The binder covered a patch of its target where the end of a helix turns through a short glycine-containing link into a β-sheet. Polar side chains and exposed backbone lie there beside a cluster of leucine, methionine and tryptophan. The target was a nuclear transport factor 2 family protein from Streptomyces inhibens, and the binder was a nanobody, numbered here sequentially along its chain. All structures and effects on binding were computed, not measured.

Target sequence: MAVDIDQFVDRYIAVWNEPDPVARRRRIAEVWAADAVELTPEARYQGLEALEERVTSAHNQLVRDGGHLFRSAGDATAHHGAVSFTTHMIPAAGGAIAWTGRTFATLDEDRRIRYEYQFTVDLTKAPA

Starting nanobody: EVQLVESGGGLVQAGGSLRLSCVASGIGANLYTMAWYRQPPGNERDWVATIIREHIRYADSVKGRFTVSRDNAKNTLYLQMNSLEPEDTATYYCWDIMKQIWGQGTLVTVSS

Backbone model:
Amino acid sequence: MAVDIDQFVDRYIAVWNEPDPVARRRRIAEVWAADAVELTPEARYQGLEALEERVTSAHNQLVRDGGHLFRSAGDATAHHGAVSFTTHMIPAAGGAIAWTGRTFATLDEDRRIRYEYQFTVDLTKAPA
Amino acid sequence: EVQLVESGGGLVQAGGSLRLSCVASGIGANLYTMAWYRQPPGNERDWVATIIREHIRYADSVKGRFTVSRDNAKNTLYLQMNSLEPEDTATYYCWDIMKQIWGQGTLVTVSS
């Protein structure tokens, strides 16, 4: 039976929404390979220590302090050991999408992220 | 590239008010996911407020006294600070969360 890609995306999203620092670290190690690399428009993050700092900063600023949550768009696809999906950030109390990101990632043999490219969809500039 | 410049700091008596400005410039500049931080003398930067589109949250220590607003036509973020206390003395910074850009900061000194 094929691995449920929606379950993978749910585990990925849960990392960013996790308020407990200890649980967050554990979830990070379950989602990313030990030597994983995440590439965003602003920076490159390599290894679980860098990813923990990256995830913690984003969580604290956007979720804890910003009052938002991340949620799957339900559009995940996968092939050849790669996964592509869309994430929305929405107010926890409900409301319009505040940020949209697109993720392309390659997985290792344990189905953990080896390389991740994260793209930001600028909600102030609609694509043509 | 985007740049952030704060202004409006200065010396004010306790109980007084100041309005800080953060002007964004450069191609792609916007103020949709912004925060205010402050760094008291000799201390770390502390979170003050976050504005994500229309949703604004404040640190407990400033709630009811500080107000964030945004003027998109001027690409300017404001922090209105009322009922200032000596504990509010700090360098205030605006921060673009998504672009990870700090402004240069503006000093606010509140005297008793």
């Amino acid at each position: 039976m094929a691995v449920d890609i929606d379950q993978f995306v749910d585990r990925y999203i849960a990392v960013w929404n996790e308020p407990d620092p200890v649980a967050r670290r554990r979830r990070i190690a379950e989602v990313w390979a030990a030597d994983a690399v995440e590439l965003t428009p602003e920076a490159r993050y390599q290894g679980l220590e860098a990813l923990e700092e990256r995830v913690t900063s984003a969580h604290n600023q956007l979720v804890r302090d910003g009052g938002h949550l991340f949620r799957s768009a339900g559009d995940a696809t996968a092939h050849h050991g790669a996964v592509s999906f869309t994430t929305h950030m929405i107010p926890a109390a409900g409301g319009a999408i505040a940020w949209t990101g697109r993720t392309f990632a390659t997985l290792d043999e344990d189905r953990r992220i080896r390389y991740e490219y994260q793209f930001t969809v600028d909600l102030t500039k609609a694509p043509a | 590239e985007v740049q952030l410049v704060e202004s409006g700091g200065g010396l004010v008596q306790a109980g007084g008010s100041l309005r800080l400005s953060c002007v964004a410039s450069g191609i792609g500049a916007n103020l949709y996911t912004m925060a205010w931080y402050r760094q008291p003398p000799g201390n770390e930067r502390d979170w003050v407020a976050t504005i994500i589109r229309e949703h604004i949250r404040y640190a407990d220590s400033v709630k009811g006294r500080f107000t964030v607003s945004r003027d998109n036509a001027k690409n300017t973020l404001y922090l209105q600070m009322n009922s200032l206390e000596p504990e509010d003395t700090a360098t205030y910074y605006c921060w673009d969360i998504m672009k990870q850009i700090w402004g240069q900061g503006t000093l606010v000194t509140v005297s008793s």

In the starting model, the binder's CDR2 lay across the helix end and the adjoining strands, with framework residue W47 against target D65. From CDR3, W95, I97 and M98 together covered target Q61, L62, M89 and W99.

The first design combined Y32D in CDR1 with R53K in CDR2 and was predicted to be neutral. The aspartate gave up the tyrosine's contact with target T124, while the lysine rested on target A98 as the arginine had. This suggested that the T124 contact mattered little. The starting sequence remained the running best.

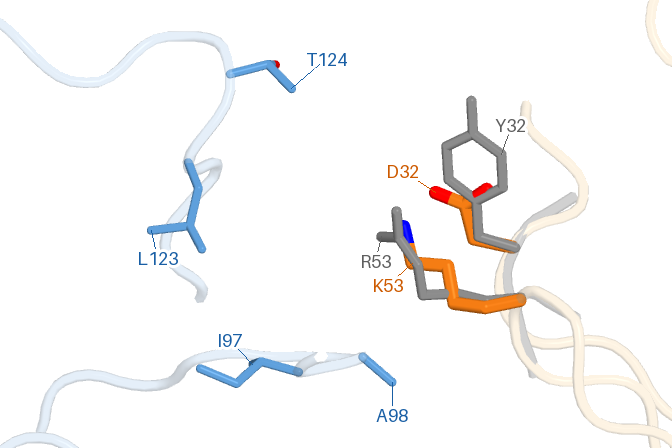
Y32D and R53K near target I97, A98, L123 and T124, with old side chains in gray, new ones in orange and target residues in blue. The close-ups each come from a single predicted structure, whose polar contacts are dashed; the description keeps to bonds found in a majority of the models.

Pairing R53K with M98F in CDR3 was predicted to be beneficial. The lysine kept the contact with target A98 and hydrogen-bonded to the backbone of target I97. The phenylalanine met the same target residues as the methionine, L62, M89 and W99, and a rigid ring may fill that hydrophobic cluster better, although the two changes were not separated. Both were carried forward.

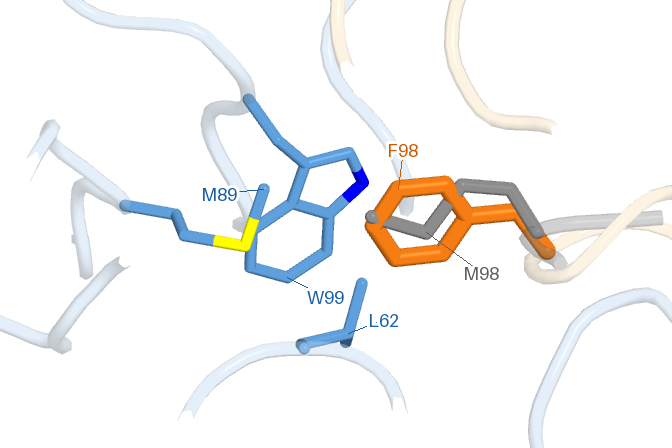
M98F beside target L62, M89 and W99.

I97L, in the binder's CDR3, was predicted to be strongly deleterious. The isoleucine had lain against target Q61 and L62, and with leucine the binder could no longer be placed reliably. Since the two are isomers, the likely issue was shape: moving the branch outward by a carbon may spoil a close fit against the helix.

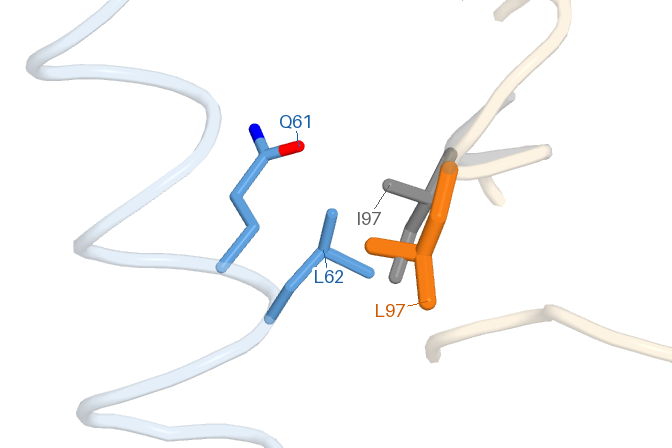
Binder I97L with target Q61 and L62.

For R57K with F98L, the prediction was strongly deleterious. In CDR2, R57 had hydrogen-bonded to the backbone of target R64 and leaned on D65 and G66, while F98 occupied the hydrophobic cluster. The variant gave no dependable complex to inspect. Lysine lacks arginine's broad hydrogen-bonding group and leucine offers less surface than phenylalanine, so either could have been responsible.

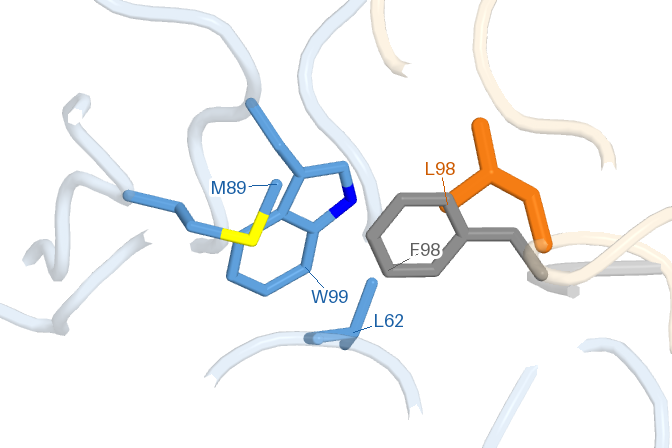
F98L laid onto the earlier design's pose, among target L62, M89 and W99.

T33R and F98W together were predicted to be highly deleterious. The CDR1 threonine had only grazed target L62, which the phenylalanine also touched along with M89 and W99. The binding mode became uncertain. Enlarging both side chains may have crowded this area, but the cost could not be assigned to either.

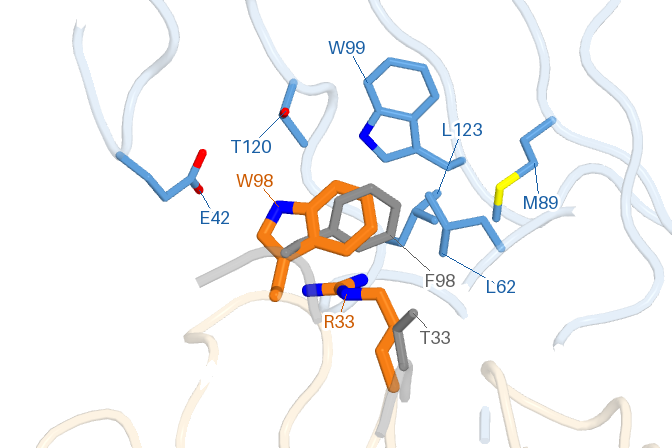
T33R and F98W with target residues including E42, L62, M89 and W99.

R57L alone was predicted to be strongly deleterious. Leucine has no side-chain donor to replace the arginine's hydrogen bond to the target R64 backbone, and no convincing docking remained. Free carbonyls at the end of a helix suit a positively charged donor, particularly with acidic target D65 alongside, which probably explains the loss.

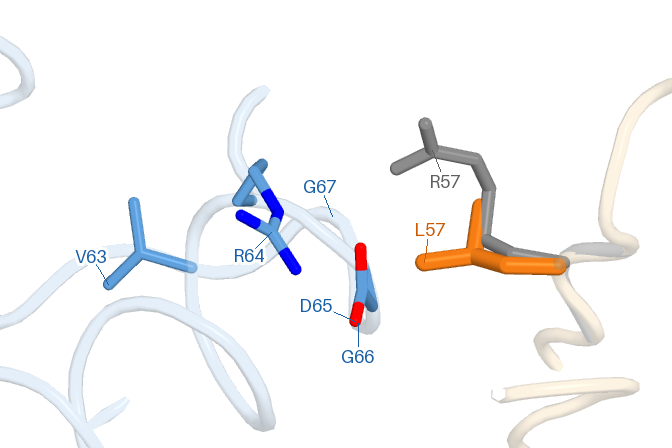
R57L superimposed on the earlier pose, next to target V63 through G67.

A tyrosine at the same position, R57Y, also had a strongly deleterious predicted effect. The arginine's hold on target R64, D65 and G66 gave way to an ill-defined complex. Tyrosine can donate a hydrogen bond, but a hydroxyl on a stiff, neutral ring apparently could not substitute for arginine's charge and flexible reach.

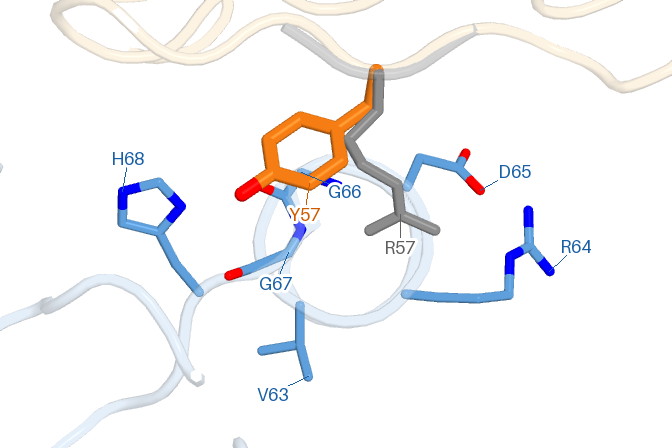
R57Y placed on the earlier pose, alongside target V63 through H68.

W95Q, at the base of CDR3, was predicted to be strongly beneficial. The tryptophan had both pressed against target Q61 and hydrogen-bonded to it. Glutamine kept a hydrogen bond, and binder Y37 and Q100 now bonded to Q61 too, with Q100 giving up its bond to target Y45. Removing the bulky indole seems to have let polar groups gather around the target's amide, which can both donate and accept. This design became the running best.

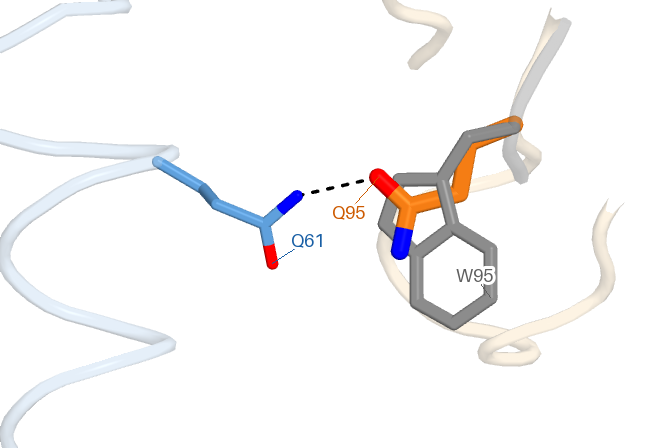
W95Q next to target Q61.

The CDR2 pair K53W and H55I was predicted to be markedly deleterious. The tryptophan stayed on target A98 and bonded to its backbone, replacing the lysine's bond to target I97. The isoleucine kept the histidine's contact with target H68 but not with P91. Binder R57 also lost its bond to the target D65 backbone and its contact with G66, so the pair may have unsettled the loop more widely.

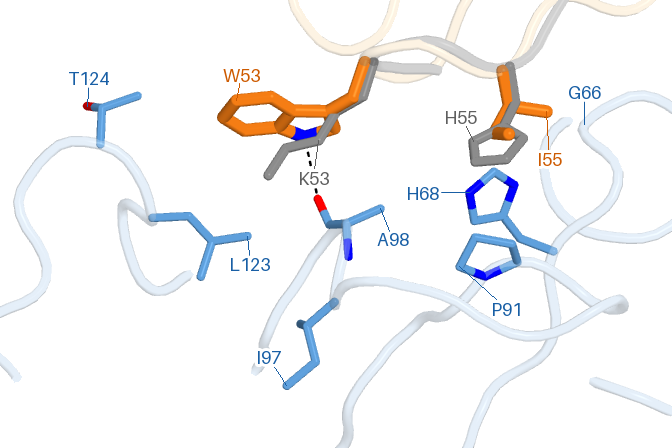
K53W and H55I with target residues including H68, P91, I97 and A98.

Changing adjacent CDR3 residues, F98Y and K99Y, was predicted to be strongly deleterious. The phenylalanine had sat in the hydrophobic cluster, whereas the lysine only brushed target E42. No trustworthy arrangement emerged for the variant. A hydroxyl in nonpolar surroundings and the loss of a positive charge near a glutamate were both plausible costs.

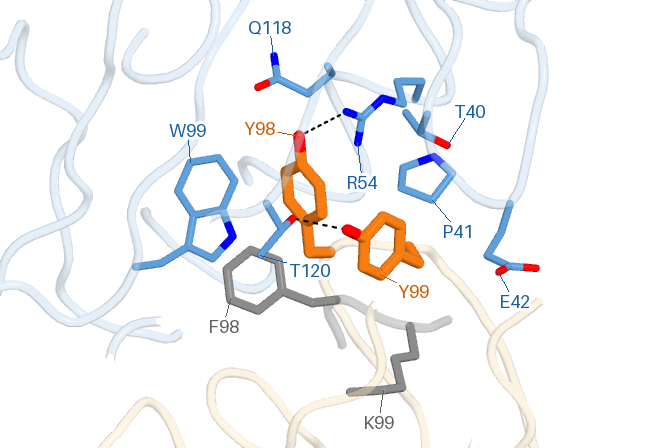
F98Y and K99Y with target residues including E42, R54, W99 and Q118.

On its own, T33N was predicted to be highly deleterious. The threonine's glancing contact with target L62 disappeared, and binder I52 came away from target G66. Those small differences hardly explain so large an effect, though the β-branched threonine may help to position CDR2.

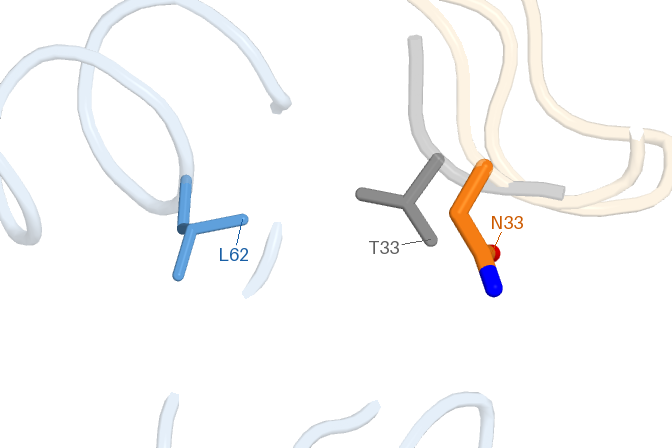
T33N near target L62.

I52T in CDR2 was predicted to be deleterious. The isoleucine had spanned target G66, H68 and M89, whereas the threonine reached only H68, to which it hydrogen-bonded. Binder H55 gained a bond to the target G66 backbone, but binder F98 lost touch with M89. The new polar contacts apparently did not repay the lost hydrophobic packing, and the W95Q design remained the running best.

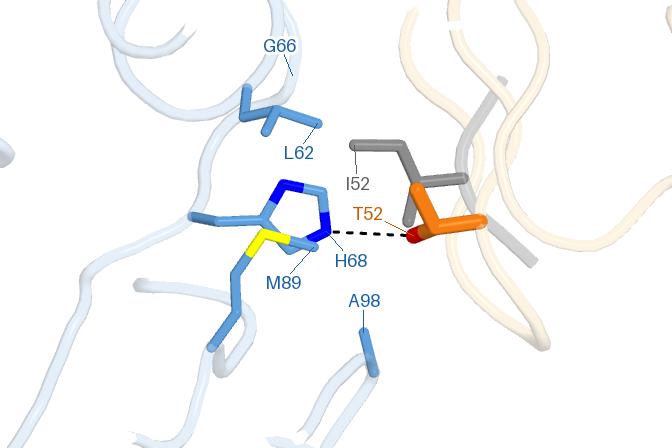
I52T among target L62, G66, H68, M89 and A98.

Y32L with K53R, which restored the original arginine, was predicted to be beneficial. Neither tyrosine nor leucine at binder position 32 made a persistent target contact here. The arginine lay on target A98, as the lysine had, but bonded to the backbone of A98 instead of target I97. That may be a better anchor, although an indirect contribution from the leucine could not be excluded. Both changes entered the running best.

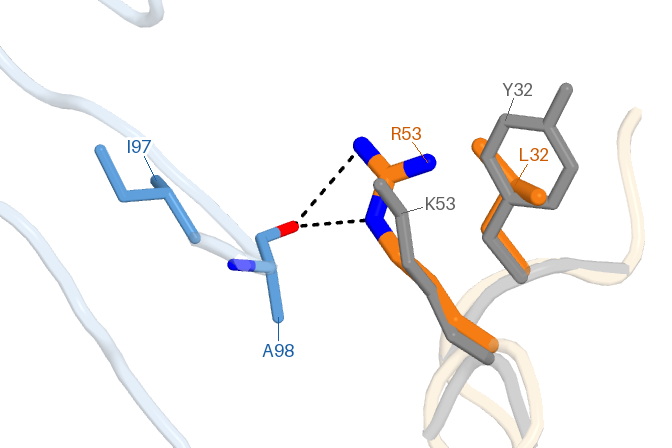
Y32L and K53R with target I97 and A98.

The prediction for R53M was strongly deleterious. Methionine is long and flexible too, but it has no charge and cannot donate the arginine's hydrogen bond to the target A98 backbone. The binder's placement became unreliable, suggesting that nonpolar contact alone was not enough at this position.

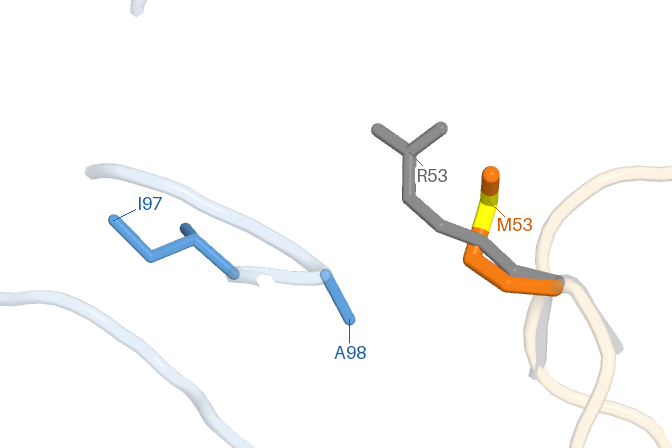
R53M overlaid on the earlier pose, beside target I97 and A98.

R57H combined with F98M was predicted to be deleterious. The histidine touched target G66 and G67 but lacked the arginine's bonds to the backbone of R64 and D65. The methionine kept target L62 and W99 while losing M89, and binder R53 lost its bond to target A98. Both backbone anchoring and hydrophobic packing thinned, so either change could have contributed.

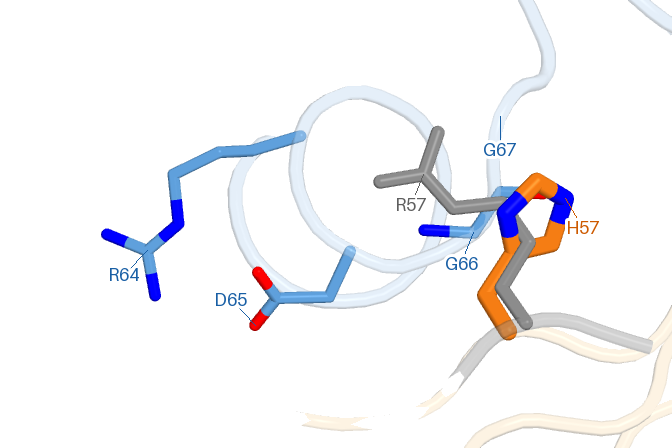
R57H beside target R64, D65, G66 and G67.

F98Y, now by itself, was predicted to be deleterious. The ring still met target L62 and W99 but no longer M89, and a new contact between binder L32 and target T124 did not compensate. The added hydroxyl probably shifted the ring within a site better suited to a wholly nonpolar group. The change was not kept.

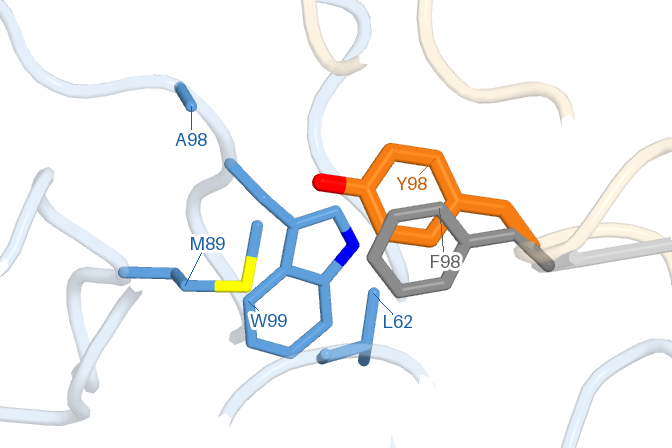
F98Y with target L62, M89, A98 and W99.

The best design overall was the one reached with Y32L and K53R. It differed from the start by Y32L, W95Q and M98F, a combination predicted to be strongly beneficial, and its interface was modelled with confidence.

Final nanobody: EVQLVESGGGLVQAGGSLRLSCVASGIGANLLTMAWYRQPPGNERDWVATIIREHIRYADSVKGRFTVSRDNAKNTLYLQMNSLEPEDTATYYCQDIFKQIWGQGTLVTVSS

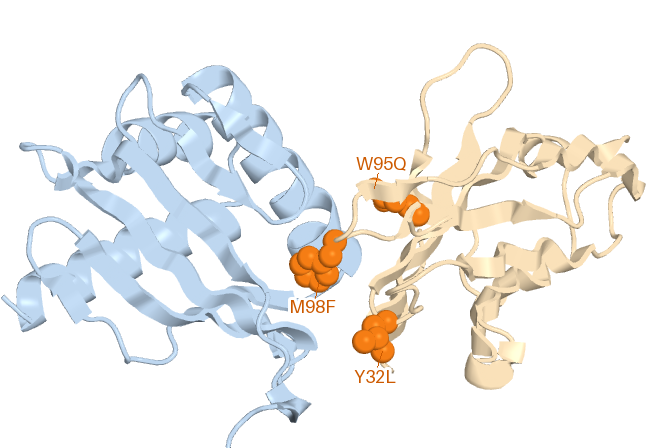
The final complex, with the target in pale blue, the binder in pale orange and the side chains that differ from the start as orange spheres.

Taken together, the predictions favored a binder that surrounded target Q61 with polar partners, notably a compact glutamine at binder position 95 supported by framework Y37. They favored arginines at binder positions 53 and 57, long donors able to reach the target backbone at A98 and at R64 and D65. Between these anchors they favored closely fitted hydrophobic side chains: binder I97 against target Q61 and L62, binder I52 across G66, H68 and M89, and binder F98 on L62, M89 and W99. Binder W47, T50 and H55 completed the modelled interface, but none was changed in isolation, and position 32 appeared tolerant.

The changes to avoid, by these predictions, were uncharged replacements for either arginine, a hydroxyl on the ring at 98, a smaller polar residue at 52 and the bulk of tryptophan at 95. Even the mild-looking I97L and T33N carried large predicted costs, so the β-branched residues at those binder positions were best left in place.